Target, the bacterial endoribonuclease YoeB: MKNKHFTENGWKDYLFQKQNDREILKKINLLIADICENGTTGIGKPEPLTGRMEGCWSRRINDKDRLVYCMDDDNIYILSCRFHDD

Starting binder, a 64-residue minibinder: MSIIEFFEKLLKQIKSTKHQSKESRKSMARFFLNMLKKQNKKSPDPEIEKLIKEAEELQKKLDQ

Computed backbone of the complex, before any changes:
């Protein structure tokens, strides 16, 4: 079982989705549970990121939104769970 | 957003956030310090070295 940590940006995204779209929030929670169990394989088409985000991964929430995360042996770090322009 | 800007934002978030426990901040500081070190090994950069020192100072504060 891994511990979950949200960055400030990730937490703001999570609260936004919680307040605005229950189905997106359900999907985010399913993805997080799957990451805890499987890491870099599983649902949501896991893809490794490159460049400044090398070492992190993404999972698809929907057509636009991605769950961006990284992890070590005991921890998951959620960096983003909403589309961002930058 | 450059690598420098990305890590600067992350470190500021760890320093200033109200929603994160001390244990969570310790874990993040350690993880992102390791990422910075790996980046600096691949491509040495004085700006990354400054961020490594900053992350190490943050880690010391959180261990107190």
């Amino acid at each position: 079982m891994k511990n979950k940590h949200f960055t400030e940006n990730g937490w703001k995204d999570y609260l936004f989705q919680k307040q605005n779209d229950r189905e997106i929030l359900k999907k985010i929670n399913l993805l997080i549970a799957d990451i805890c169990e499987n890491g870099t394989t599983g649902i949501g088409k896991p893809e490794p990121l490159t460049g400044r985000m090398e070492g992190c991964w993404s999972r698809r929430i929907n057509d636009k939104d991605r769950l961006v995360y990284c992890m070590d042996d005991d921890n998951i770090y959620i960096l983003s769970c909403r589309f961002h322009d930058d | 957003m450059s690598i420098i800007e990305f890590f600067e934002k992350l470190l500021k978030q760890i320093k200033s956030t109200k929603h994160q426990s001390k244990e969570s901040r310790k874990s993040m500081a350690r993880f992102f310090l390791n990422m910075l070190k790996k980046q600096n090994k691949k491509s040495p950069d004085p700006e990354i070295e400054k961020l490594i020192k900053e992350a190490e100072e943050l880690q010391k504060k959180l261990d107190q």

The site on YoeB comprised a strand surface (H5, C70, Y77, L79), flanked by a helix (E8, W11) and a loop (R52, M53, E54). The binder's second helix laid M28, F31 and F32 against the strands, while its first helix and the connecting loop reached the flanks. All structures and effects on binding were computed, not measured. Each variant was made from, and compared with, the best design up to that point, called the reference.

The first variant combined F6->M and F32->Y and ranked far lower than the starting design. Methionine kept the contacts of binder F6 with target R52 and M53. F32 had rested on target C70 and L79, whereas tyrosine only grazed T7 and L79. A hydroxyl may suit this nonpolar patch poorly, although the two changes were not separated.

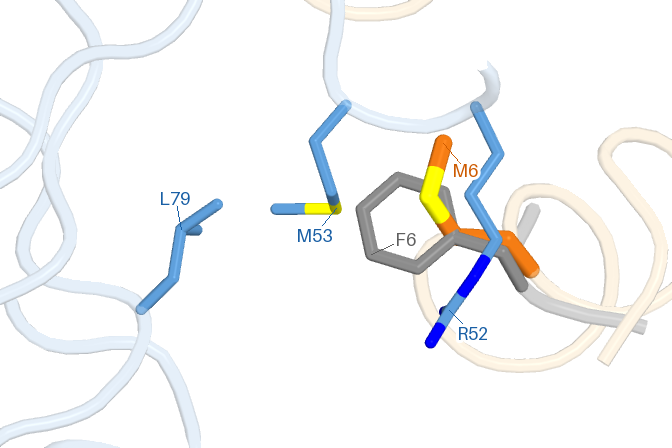
Binder F6->M beside target R52, M53 and L79, with the old side chain gray, the new one orange and target residues blue. Throughout, dashed lines are the polar contacts of just the one model drawn; the description keeps to bonds found in a majority of the models.

Together, S24->A and K42->R were predicted to impair binding. Both lay in the second helix. Arginine preserved the salt bridge to target E54, while alanine still touched target H5 but could not hydrogen-bond to it. The missing serine hydroxyl was therefore the more evident suspect.

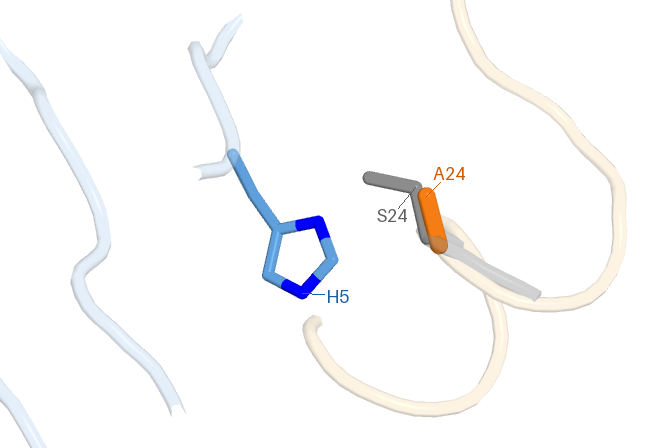
Binder S24->A beside target H5.

With I3->M and S27->G, the design ranked far lower. Methionine lay against target R52 as isoleucine had. Glycine retained a backbone hydrogen bond to target Y77 but lost the side-chain bonds to N75 and Y77. Glycine also favors a flexible backbone, so it may have loosened the second helix where it crossed the strands.

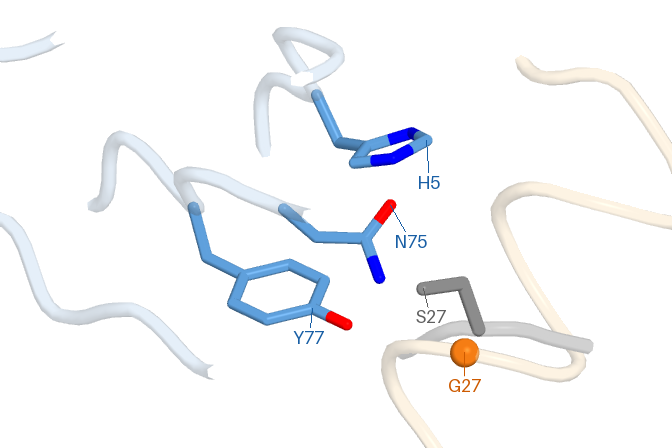
Binder S27->G with target H5, N75 and Y77.

The pair H19->Y and F31->V was predicted to impair binding severely. In the binder's loop, H19 had hydrogen-bonded to the backbone of target F6 and touched E8 and W11; tyrosine found no lasting partner. F31 had spanned target C70, M71, D72 and Y77, but the smaller valine reached only Y77. Either loss could have been costly.

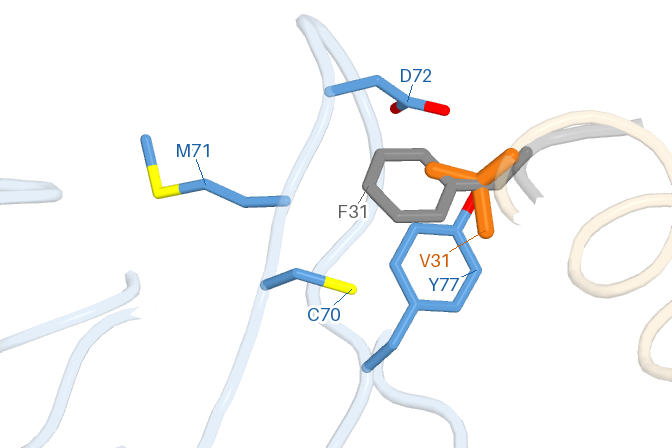
Binder F31->V facing target C70, M71, D72 and Y77.

A variant carrying M1->R and F6->L ranked lower. At the binder's N terminus, arginine gained a salt bridge to target D86, but the backbone hydrogen bond to target R52 disappeared. Leucine kept target M53 and let go of R52. The new charge pair apparently did not make up for a looser hold on this loop.

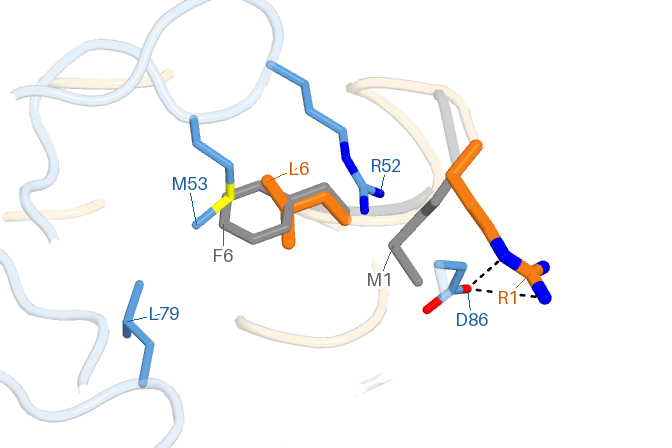
Binder M1->R and F6->L with target R52, M53, L79 and D86.

Combining L10->M with K42->F was predicted to impair binding. Methionine, like leucine, only brushed target T7 and L79 from the first helix. Phenylalanine gave up the salt bridge to target E54 without finding another partner, and binder F32 lost target C70 and L79. Both charge pairing and nonpolar packing may have mattered.

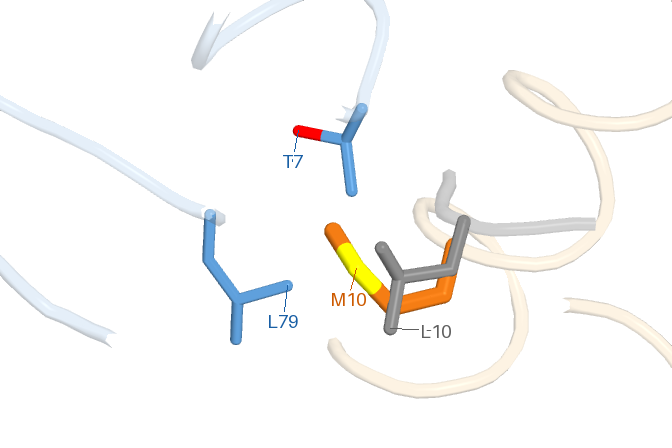
Binder L10->M near target T7 and L79.

The changes S2->T and L10->I left the ranking about the same, and neither was kept. Binder position 2 still lay at the fringe of target R52, and position 10 at the fringe of T7 and L79. Binder F6 gained contact with target L79, and binder Q13 a hydrogen bond to target T7, without evident benefit.

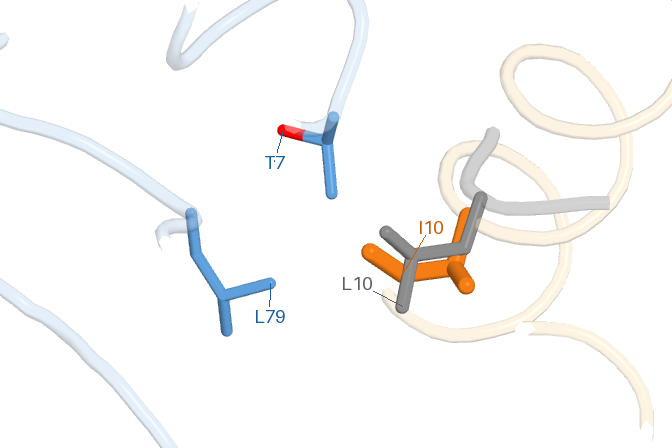
Binder L10->I near target T7 and L79.

When F6->L was paired with L10->A, the variant ranked about level with the reference and was not adopted. The binder shifted: leucine met target V68, L79 and S80 instead of R52 and M53, alanine settled on target T7, and binder I3 reached target L49, M53 and C56. This new packing may have offset lost hydrogen bonds to target R52 and E8.

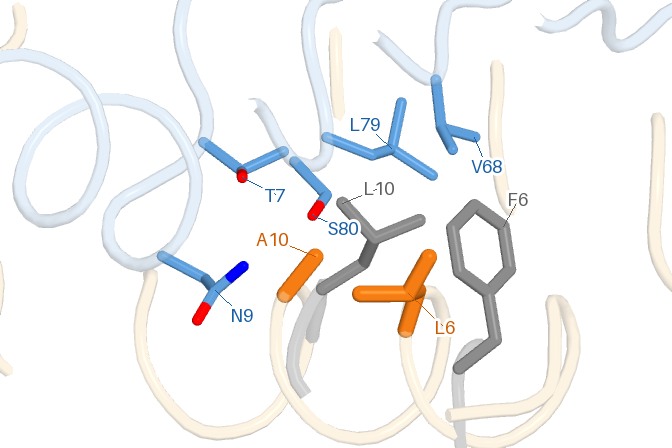
Binder F6->L and L10->A with target T7, N9, V68, L79 and S80, the old binder laid onto the new pose.

The pair T17->S and Q39->H was predicted to improve binding. In the binder's loop, threonine had scarcely reached target E8, whereas serine hydrogen-bonded to it. In the second helix, Q39 had lacked a steady partner, but histidine lay against target R52 and hydrogen-bonded to its backbone. Both flanks thus gained a polar anchor, and either or both may have helped. This variant became the reference.

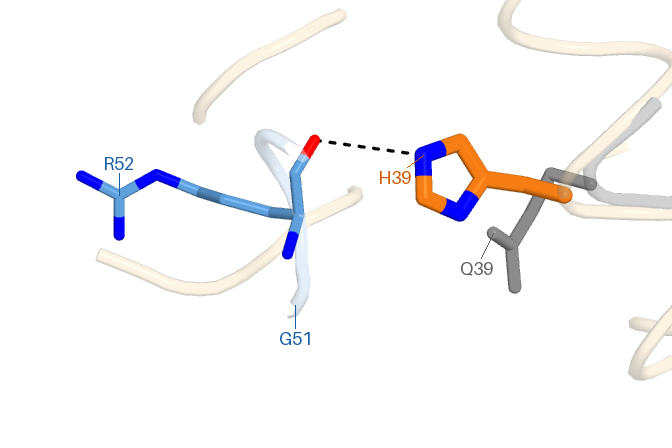
Binder Q39->H beside target G51 and R52.

Adding Q13->K and F32->N gave a variant that ranked far lower. Q13 had touched target E8, and F32 had covered target T7, C70 and L79. The variant could not be placed reliably on the target, so its contacts were unknown. A small polar amide would, however, be a poor substitute for a ring on a largely nonpolar surface.

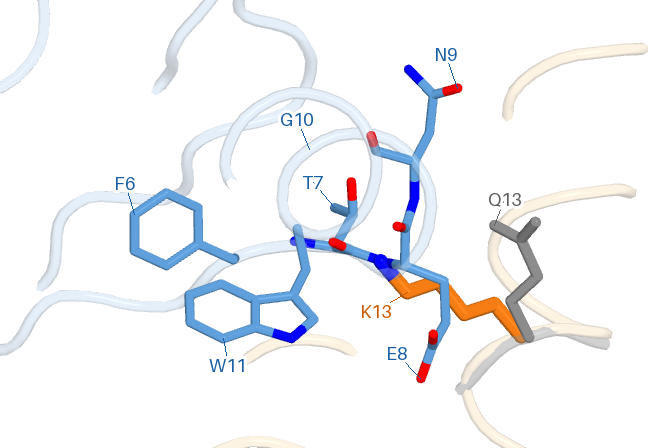
Binder Q13->K near target residues F6 through W11, the variant laid onto the earlier design's pose.

In the first helix, F7->W with Q13->F was predicted to impair binding greatly. Tryptophan lost the faint contact of F7 with target R52. Phenylalanine at position 13 touched target T7 as well as E8, but binder S17 lost its bond to E8 and binder F32 its contact with T7. The ring may have disturbed this polar edge of the site.

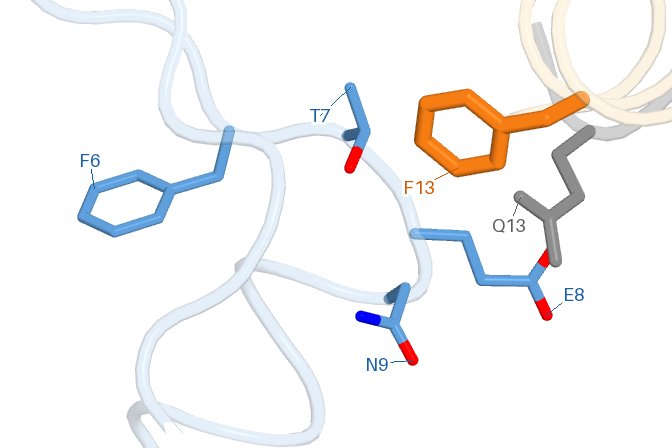
Binder Q13->F with target F6, T7, E8 and N9.

The single change Q20->A ranked higher. Glutamine in the binder's loop had hydrogen-bonded to the backbone of target F6, while alanine made no steady contact. Elsewhere, binder Q13 gained bonds to target T7 and the E8 backbone, and binder F6 reached target L79, although binder S27 lost its bond to target N75 and binder F32 left T7. The benefit was probably indirect, with the shorter side chain letting neighboring residues settle. This variant became the reference.

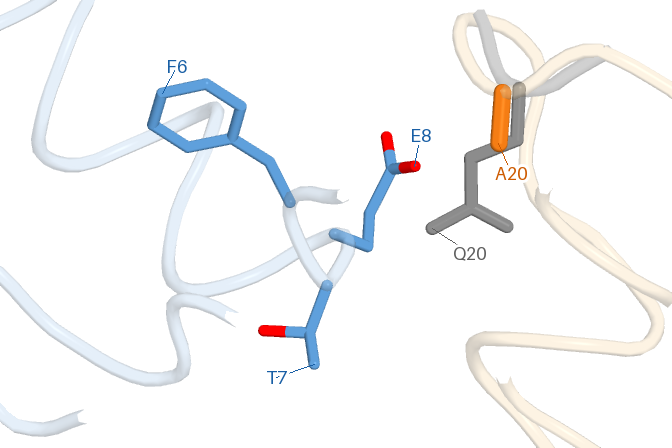
Binder Q20->A near target F6, T7 and E8.

On its own, S2->T made no appreciable difference to the ranking and was not retained. Both side chains only skimmed target R52. Binder S17 and K18 gained contacts with target E8, but these brought no predicted advantage.

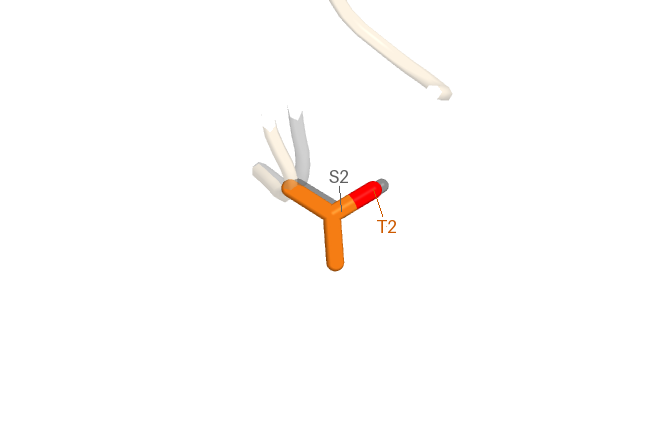
Binder S2->T, with no target residue close enough to be drawn.

The variant with F31->M and M35->K ranked lower. Methionine at position 31 kept target C70 and Y77 but lost M71 and D72. Lysine exchanged packing against target C56 for a hydrogen bond to the E54 backbone. Binder F6 and F32 also lost target L79, and F32 lost C70, suggesting that the nonpolar center had loosened.

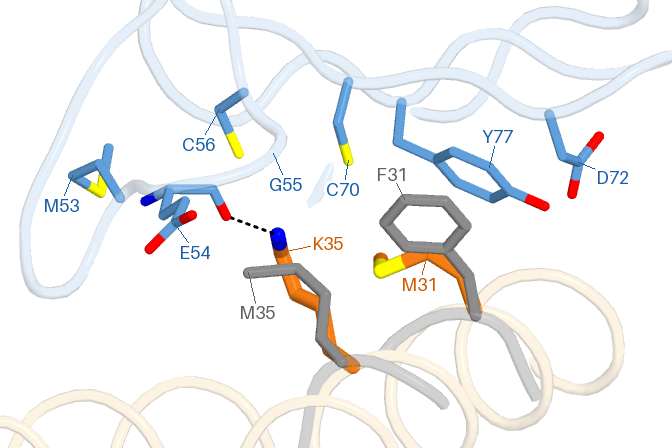
Binder F31->M and M35->K with target M53, E54, C56, C70, D72 and Y77.

Predicted binding was essentially unchanged by I3->T, and the reference stood. Threonine lay against target R52 just as isoleucine had, so this contact at the start of the first helix did not seem to require a large nonpolar side chain.

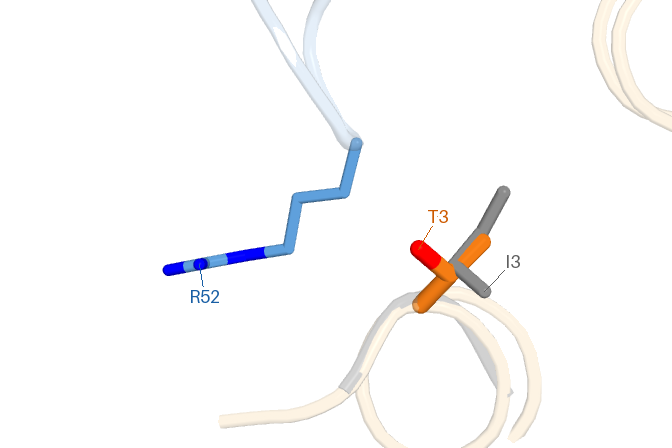
Binder I3->T beside target R52.

The change S27->A ranked about equal to the reference and was not kept. Alanine lost the hydrogen bonds to target Y77 and rested against target H5 instead. Those bonds thus appeared replaceable. Because alanine favors helices, this result fitted the idea that glycine had hurt through flexibility, although I3->M had accompanied that change.

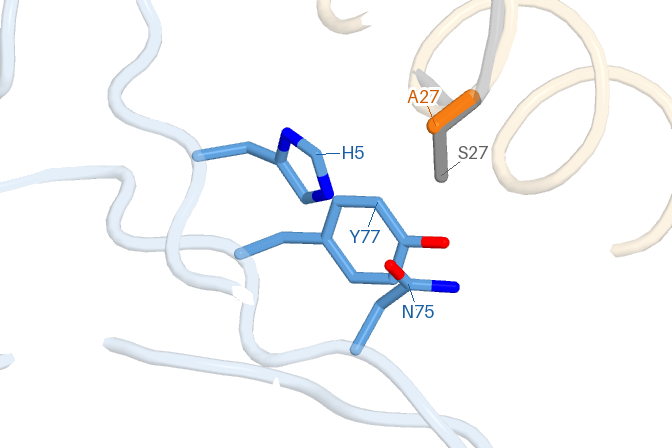
Binder S27->A with target H5, N75 and Y77.

The best design overall carried T17->S, Q20->A and Q39->H. It ranked higher than the start, and its interface was predicted with confidence.

Final binder: MSIIEFFEKLLKQIKSSKHASKESRKSMARFFLNMLKKHNKKSPDPEIEKLIKEAEELQKKLDQ

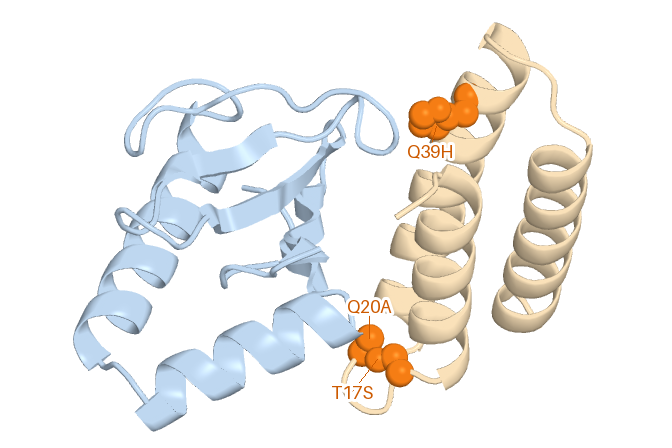
The final complex, with the target pale blue, the binder pale orange and side chains that differ from the start as orange spheres.

Against YoeB, the predictions favored a binder helix with large nonpolar side chains: M28 on target H5, T7 and Y77, phenylalanines at 31 and 32 over target C70, Y77 and L79, and M35 on target C56. Binder F6 extended this patch to target R52 and M53. Around it, they favored polar partners: binder Q13 and S17 for target T7 and E8, S24 for target H5, H39 for target R52, and a positive charge at 42 for target E54. In the final model, binder H19 also touched target W11, and binder R30 paired with target D72.

Alanine was preferred to glutamine at binder position 20, serine or alanine served at 27, and positions 2 and 3 tolerated threonine. The changes to avoid, all inferred from paired substitutions, were smaller or more polar residues at 31 and 32, glycine at 27, an aromatic ring at 13, and removal of the hydroxyl at 24 or the charge at 42.